# Side-chain swaps in a minibinder against a barstar domain protein

The target was a barstar (barnase inhibitor) domain-containing protein from Flavobacteriales.

Target sequence: MDFTNYRKDYLKITIDLRNVKTERAFLMKMQEMFQFPSYFWLNFNSLNDCMLSLDWIDERTIEIDFFHLEELKDTNNSLYIIVKESLTMYKDYWQKREDKQVTFNF

Starting minibinder: SPMDKVIRRKLDKLEWMMDEGLLKFAVGKFAGIEAAVEEHRAELSEEALELYREYERRYEAFVAAN

Predicted structure:
Amino acid sequence: MDFTNYRKDYLKITIDLRNVKTERAFLMKMQEMFQFPSYFWLNFNSLNDCMLSLDWIDERTIEIDFFHLEELKDTNNSLYIIVKESLTMYKDYWQKREDKQVTFNF
Amino acid sequence: SPMDKVIRRKLDKLEWMMDEGLLKFAVGKFAGIEAAVEEHRAELSEEALELYREYERRYEAFVAAN
Repeated sequence: MDFTNYRKDYLKITIDLRNVKTERAFLMKMQEMFQFPSYFWLNFNSLNDCMLSLDWIDERTIEIDFFHLEELKDTNNSLYIIVKESLTMYKDYWQKREDKQVTFNF
Repeated sequence: SPMDKVIRRKLDKLEWMMDEGLLKFAVGKFAGIEAAVEEHRAELSEEALELYREYERRYEAFVAAN
């Protein structure tokens, strides 16, 4: 009985990017914080697959906060641009979806 | 099949990227779909393969236009 109707509907994920300076470090942080499924590879195409799916996460409302992203601008600008563009794409995608309420703050 | 569902969801994202004009994201997405279809072809229904071929045509037109 208790398995049928009792679910946590809200999940907050916080990604602190302080001292994250390489593409690999960023991708590993994302893998750790989101607990990506086994099909994740450490590259942005795989990251995009996961971030536009979120289907291993049961919660219908997901809030995702990124902290210290702007530090990358000075330390690794090419990574900053890729990350900023990727997060913007995810935010735009989920704003139009009704199946999950996913918000991105960065 | 479970793989049919995976491919259909990937094609959905590709379509969205193309509709939004996101060329470089769409290019990476299609490359990933192509690899997944090649690896799992025996697991895919004819319906899923036909859908993939339709999106391949749309993708090629999208790239040519952008």

Nothing was measured at the bench; all structures and effects on binding were a model's predictions.

## The binder's first two helices and the loop between them

The first candidate put phenylalanine in place of Leu22, in the binder's loop, and histidine in place of Gly28, in helix 2. Its parent, the starting design, had no reliable placement on the target, so neither old residue had assignable contacts. The pair weakened predicted binding. The candidate's placement was also uncertain, leaving the loss unexplained.

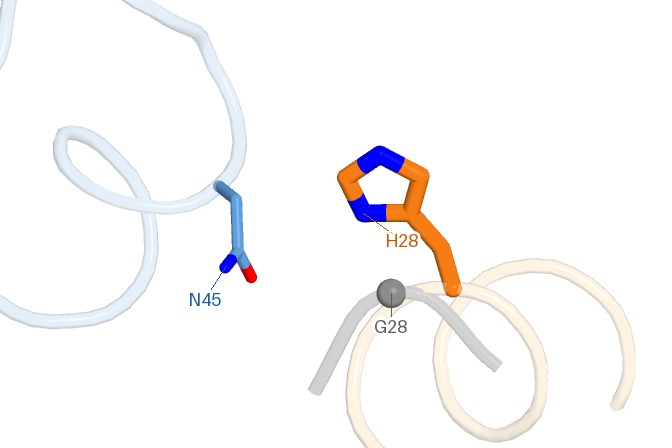
Histidine in place of Gly28 near target Asn45, with the old residue gray, the new one orange and the target blue. Throughout, dashed lines are the polar contacts of just the one model drawn; the text goes by what most predictions agree on, which may be fewer bonds.

Next came glutamate in place of Leu22 and methionine in place of Phe25, on helix 2, both without known partners. These swaps impaired modelled binding. No trustworthy pose emerged to show whether the added charge or the missing ring mattered.

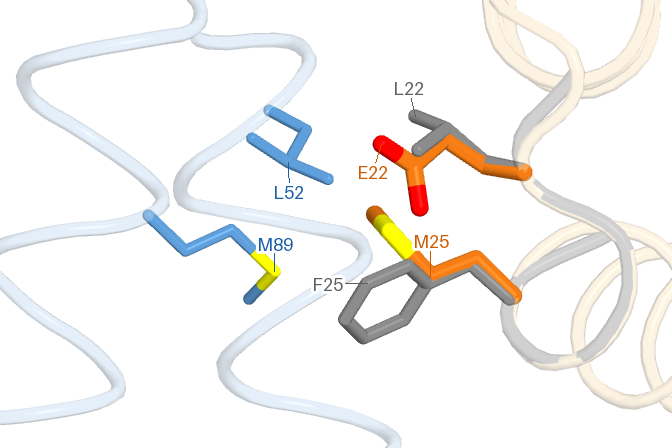
The Glu22 and Met25 swaps with target Leu52 and Met89, the old binder laid onto the new pose.

Phenylalanine in place of Trp16 changed a helix 1 residue whose contacts were likewise undefined. With this swap, the target was expected to be held about equally tightly. The smaller ring did not settle the pose, and the starting design remained the parent.

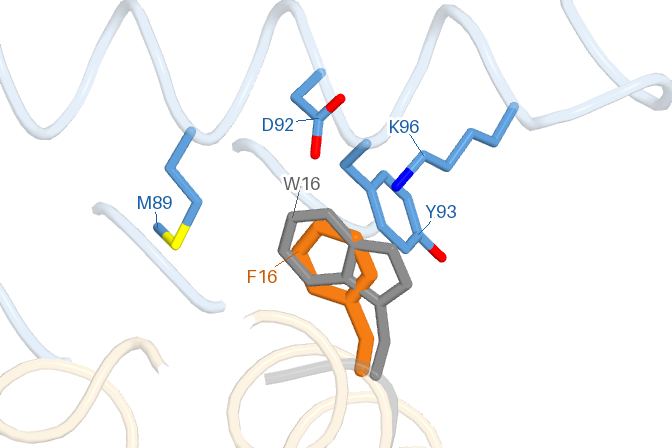
Phenylalanine in place of Trp16, with target Met89, Asp92, Tyr93 and Lys96.

Methionine in place of Trp16 was then combined with tyrosine in place of Glu20, a turn further along the same unplaced helix. The combination weakened computed binding. It removed a ring at one site and a negative charge at the other, but without a dependable complex neither could be blamed.

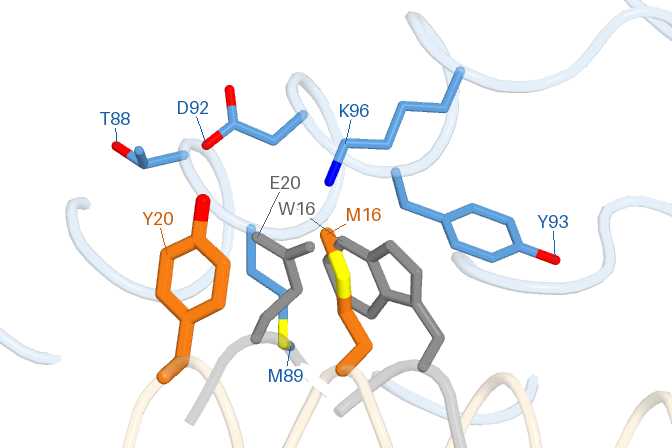
The Met16 and Tyr20 swaps, with target Thr88, Met89, Asp92, Tyr93 and Lys96.

Another candidate had tyrosine in place of Lys13, on helix 1, and arginine in place of Lys29, on helix 2. Neither lysine had an established partner. The swaps impaired predicted binding, and the docking stayed ambiguous. Both added bulk, though no contact tied that to the result.

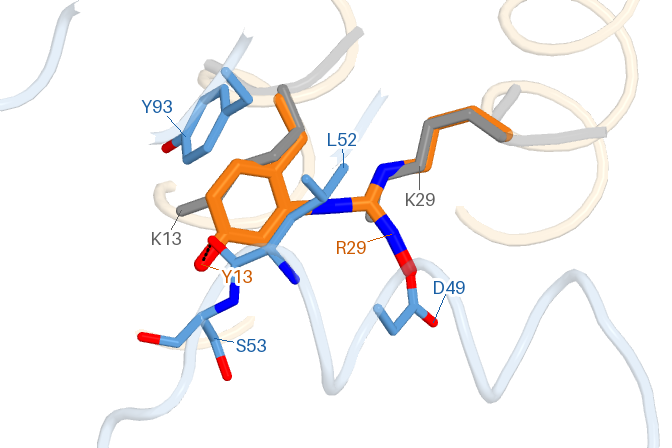
The Tyr13 and Arg29 swaps, with target Asp49, Leu52, Ser53 and Tyr93.

Leucine in place of Trp16 and valine in place of Met17 shortened adjacent helix 1 side chains, again with no defined contacts. The model had this candidate holding the target more weakly. Reduced hydrophobic surface was a possible cause, but the pose was too uncertain to tell.

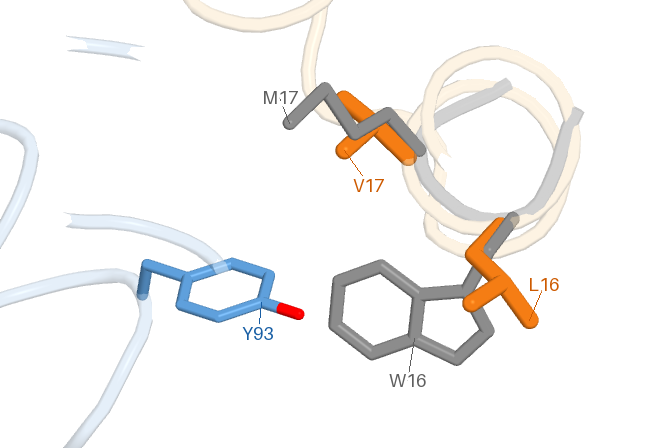
The Leu16 and Val17 swaps near target Tyr93, with the old binder superposed on the new pose.

Lysine in place of Arg9 kept a positive charge on helix 1, while aspartate in place of Lys24 reversed one on helix 2. What the old residues touched was unknown. Together the swaps left predicted binding essentially unchanged. The binder still lacked a convincing placement, and neither swap was kept.

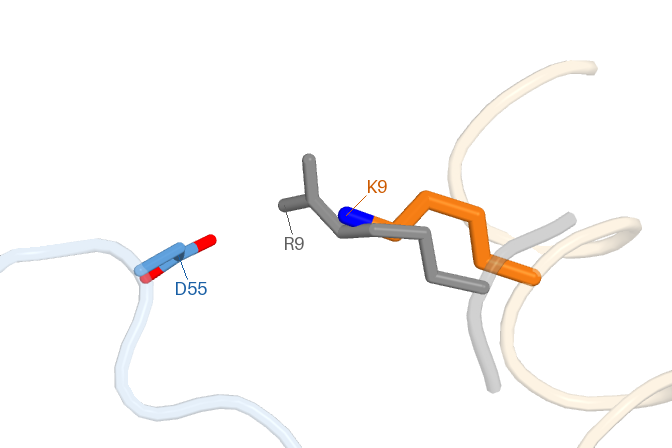
Lysine in place of Arg9, with target Asp55.

Alanine in place of Lys13 cut a long, charged side chain with no assigned partner down to a methyl group. This improved modelled binding, and the candidate became the parent. The binder now had a credible pose, with Ala13 just grazing target Leu52. The likely inference was that lysine had been too large or too polar to let helix 1 settle against this hydrophobic spot.

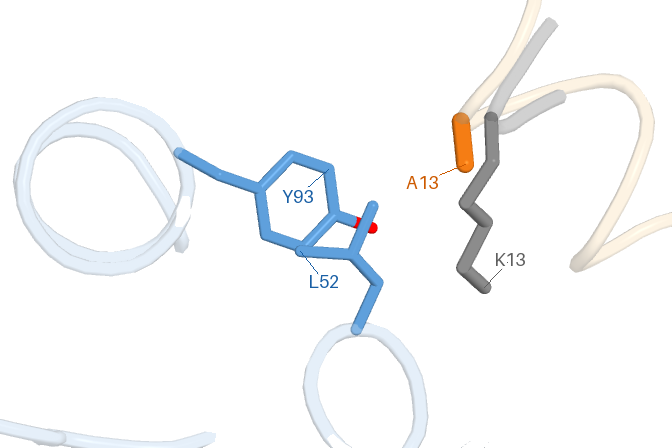
Alanine in place of Lys13, with target Leu52 and Tyr93.

## The contact face of helix 1

In the new parent, Lys10 formed a salt bridge with target Asp49, and Ala13 brushed target Leu52. With arginine in place of Lys10 and methionine in place of Ala13, the target was predicted to be held more weakly. Yet Arg10 kept the bridge and also packed against Asp49, while Met13 lay against target Leu52 and Ser53. The added contacts did not explain the loss. A preference for a small residue at 13 would fit lysine, tyrosine and methionine alike, although the last two were never tested alone.

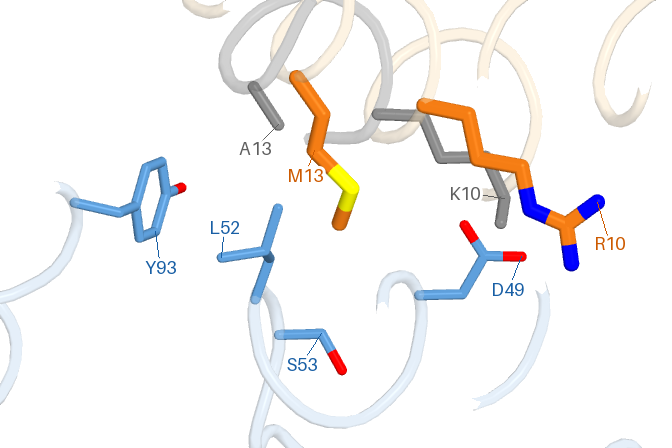
The Arg10 and Met13 swaps, with target Asp49, Leu52, Ser53 and Tyr93.

The following candidate carried valine in place of Trp16 and histidine in place of Gly28. The tryptophan had rested on target Met89, Asp92 and Tyr93, and the glycine had only skimmed target Asn45. The pair greatly weakened predicted binding, and the defined pose was lost. Valine, short and a poor helix former, may have left the patch uncovered, or histidine may have crowded Asn45.

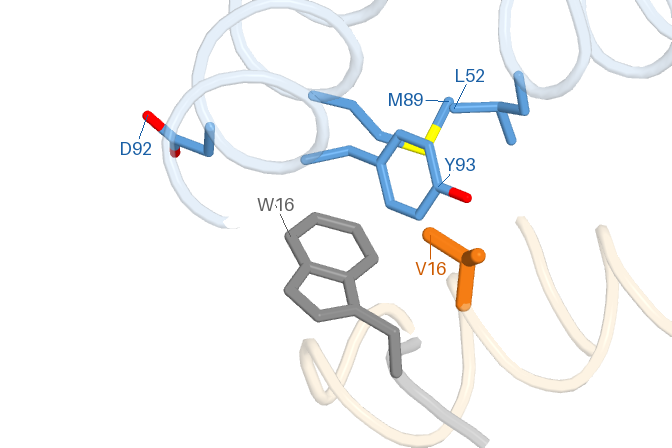
Valine in place of Trp16, with target Leu52, Met89, Asp92 and Tyr93.

Phenylalanine in place of Trp16 then returned on the Ala13 parent, where the indole covered target Met89, Asp92 and Tyr93. The swap hardly moved computed binding and was not retained. Phe16 covered the same residues and reached target Lys96, while binder Phe25 lost its packing against target Glu85. Either ring apparently served this patch.

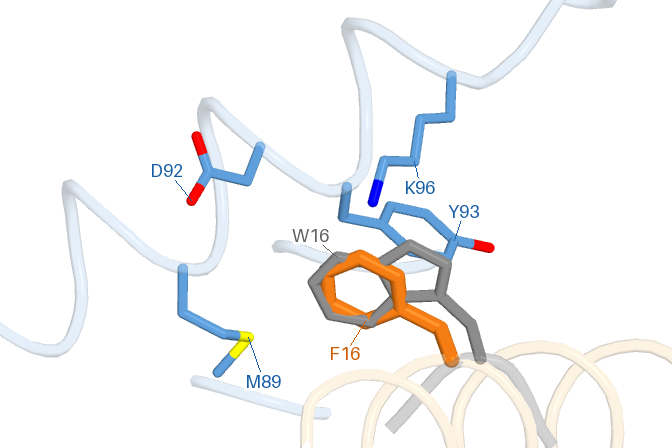
Phenylalanine in place of Trp16, beside target Met89, Asp92, Tyr93 and Lys96.

Glutamate in place of Asp12 was next paired with phenylalanine in place of Trp16. The aspartate had formed a salt bridge with target Arg97, and the tryptophan had occupied its usual patch. With both swaps, the target was expected to be held far more tightly, and this became the parent. Glu12 kept the bridge, Phe16 again added target Lys96, and binder Arg9 gained a hydrogen bond to the backbone of target Ser53. Since Phe16 alone had been neutral, the gain pointed to Glu12, at least alongside Phe16. Its extra methylene perhaps let the bridge form with the helix better seated.

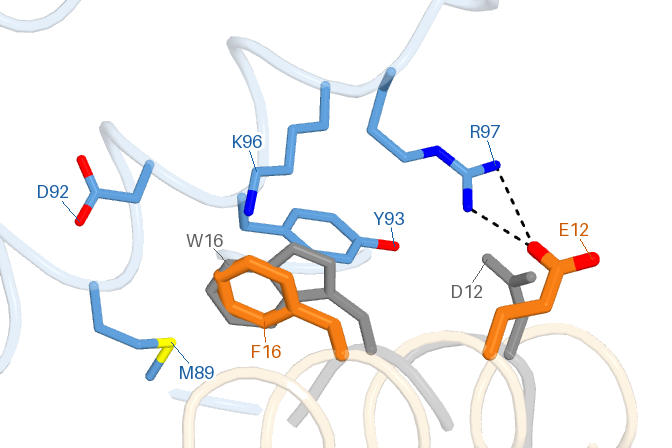
The Glu12 and Phe16 swaps, with target Met89, Asp92, Tyr93, Lys96 and Arg97.

## Helix 2 and the charged rim

Glutamine in place of Glu12 came with isoleucine in place of Phe25. Glu12 had paired with target Arg97, and the Phe25 ring had spread over target Asn48, Glu85, Ser86 and Met89. These swaps sharply weakened modelled binding, leaving no reliable pose. A neutral amide cannot form a salt bridge, and isoleucine lacks a ring's broad face, so either change could have been responsible.

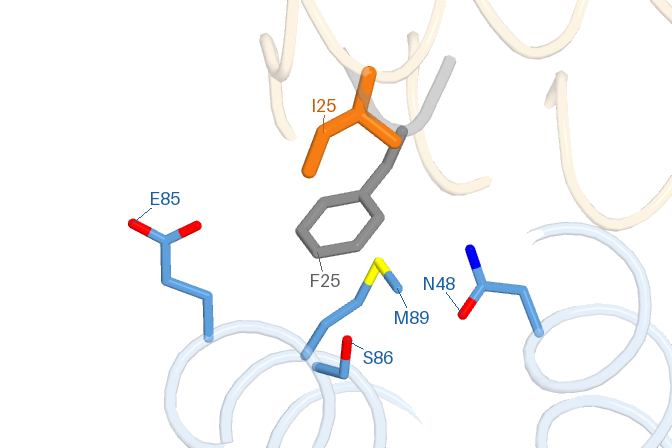
Isoleucine in place of Phe25, with target Asn48, Glu85, Ser86 and Met89.

Tyrosine in place of Phe16 added a hydroxyl to the ring lying on target Met89, Asp92, Tyr93 and Lys96, while glutamine in place of Lys29 altered a salt-bridge partner of target Asp49. The pair made little difference to predicted binding, so the parent stayed. The pose shifted, however: Tyr16 packed against Tyr93 and hydrogen-bonded to its backbone, and Gln29 hydrogen-bonded to Asp49. Binder Val6 met target Trp41. Binder Arg9 gave up its bonds to the target backbone at Leu52 and Ser53, escaped the like charge of Arg97, and settled against Tyr39 and Asp49. Gains and losses plausibly cancelled.

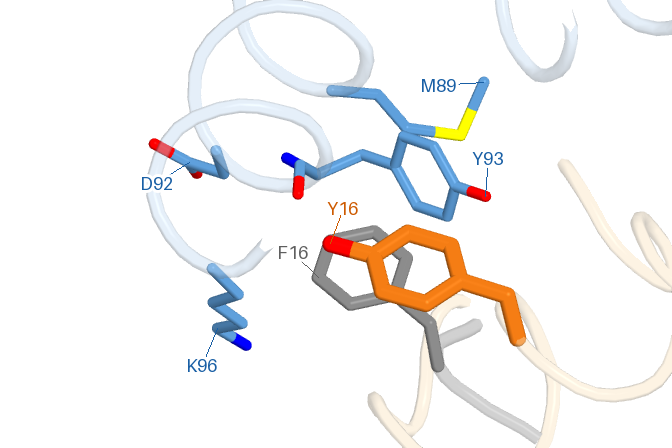
Tyrosine in place of Phe16, with target Met89, Asp92, Tyr93 and Lys96.

Another candidate put phenylalanine in place of both Lys29 and the binder's Tyr52. The lysine had bridged to target Asp49, whereas the tyrosine, on helix 3, had no persistent target contact. The model had the target held more tightly, and both swaps were carried forward. Phe29 lay across target Asn48, Asp49 and Leu52, and binder Ala13 now packed against target Leu52 and Tyr93, although binder Arg9 lost its bond to the Leu52 backbone. Binder Phe52 still made no lasting contact. Closer nonpolar packing around Phe29 seemed the likelier cause, but the swaps were never separated.

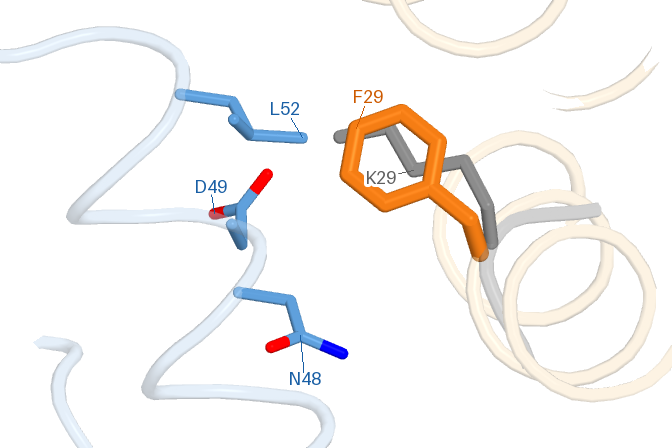
Phenylalanine in place of Lys29, with target Asn48, Asp49 and Leu52.

Valine in place of Lys10 and methionine in place of Glu20 made two helix 1 positions nonpolar. The old residues had formed salt bridges with target Asp49 and Lys96, respectively. The swaps greatly weakened computed binding, and the binder could no longer be placed with confidence. Those bridges may have fixed the helix in register, though valine could also have destabilized the helix itself.

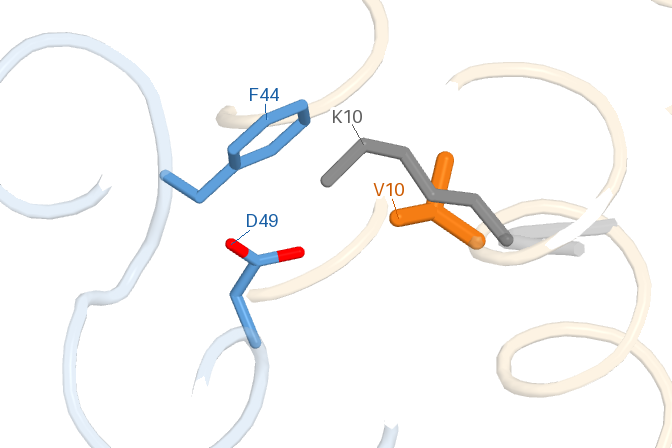
Valine in place of Lys10, with target Phe44 and Asp49.

## The whole interface

The best design carried Glu12, Ala13, Phe16, Phe29 and Phe52. It was predicted to bind far better than the start, through a confidently modelled interface.

Final sequence: SPMDKVIRRKLEALEFMMDEGLLKFAVGFFAGIEAAVEEHRAELSEEALELFREYERRYEAFVAAN

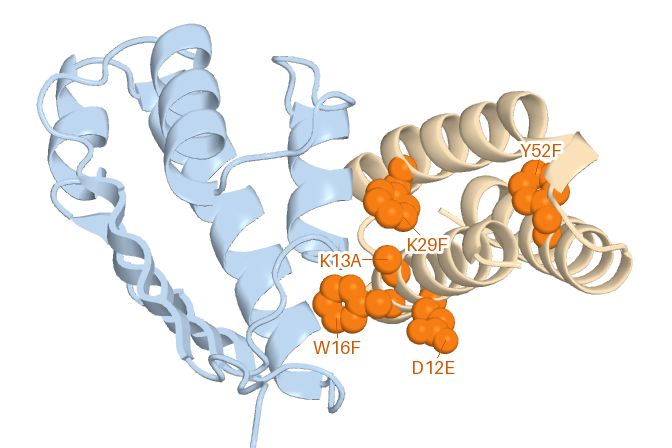
The final complex, with the target pale blue, the binder pale orange and the side chains that differ from the start as orange spheres.

The predictions favored a small residue amid aromatic ones. Alanine at binder position 13 fitted against target Leu52 and Tyr93. Position 16 suited a ring over target Met89, Asp92 and Tyr93, with binder Met17 also touching Met89. On helix 2, Phe25 covered target Glu85, Ser86 and Met89, and Phe29 covered target Asn48, Asp49 and Leu52.

Around that center, the predictions favored complementary charges: binder Lys10 for target Asp49, binder Glu20 for target Lys96, and glutamate rather than aspartate at 12 for target Arg97. Binder Arg9 and Lys24 also bridged to target Asp99 and Glu85, though neither was varied once a pose had emerged.

The changes to avoid, judged mostly from paired swaps, were bulk at 13, non-aromatic residues at 16 or 25, histidine at 28, and loss of charge at 10, 12 or 20. Position 29 was different: there the favored design had given up a salt bridge for an aromatic ring.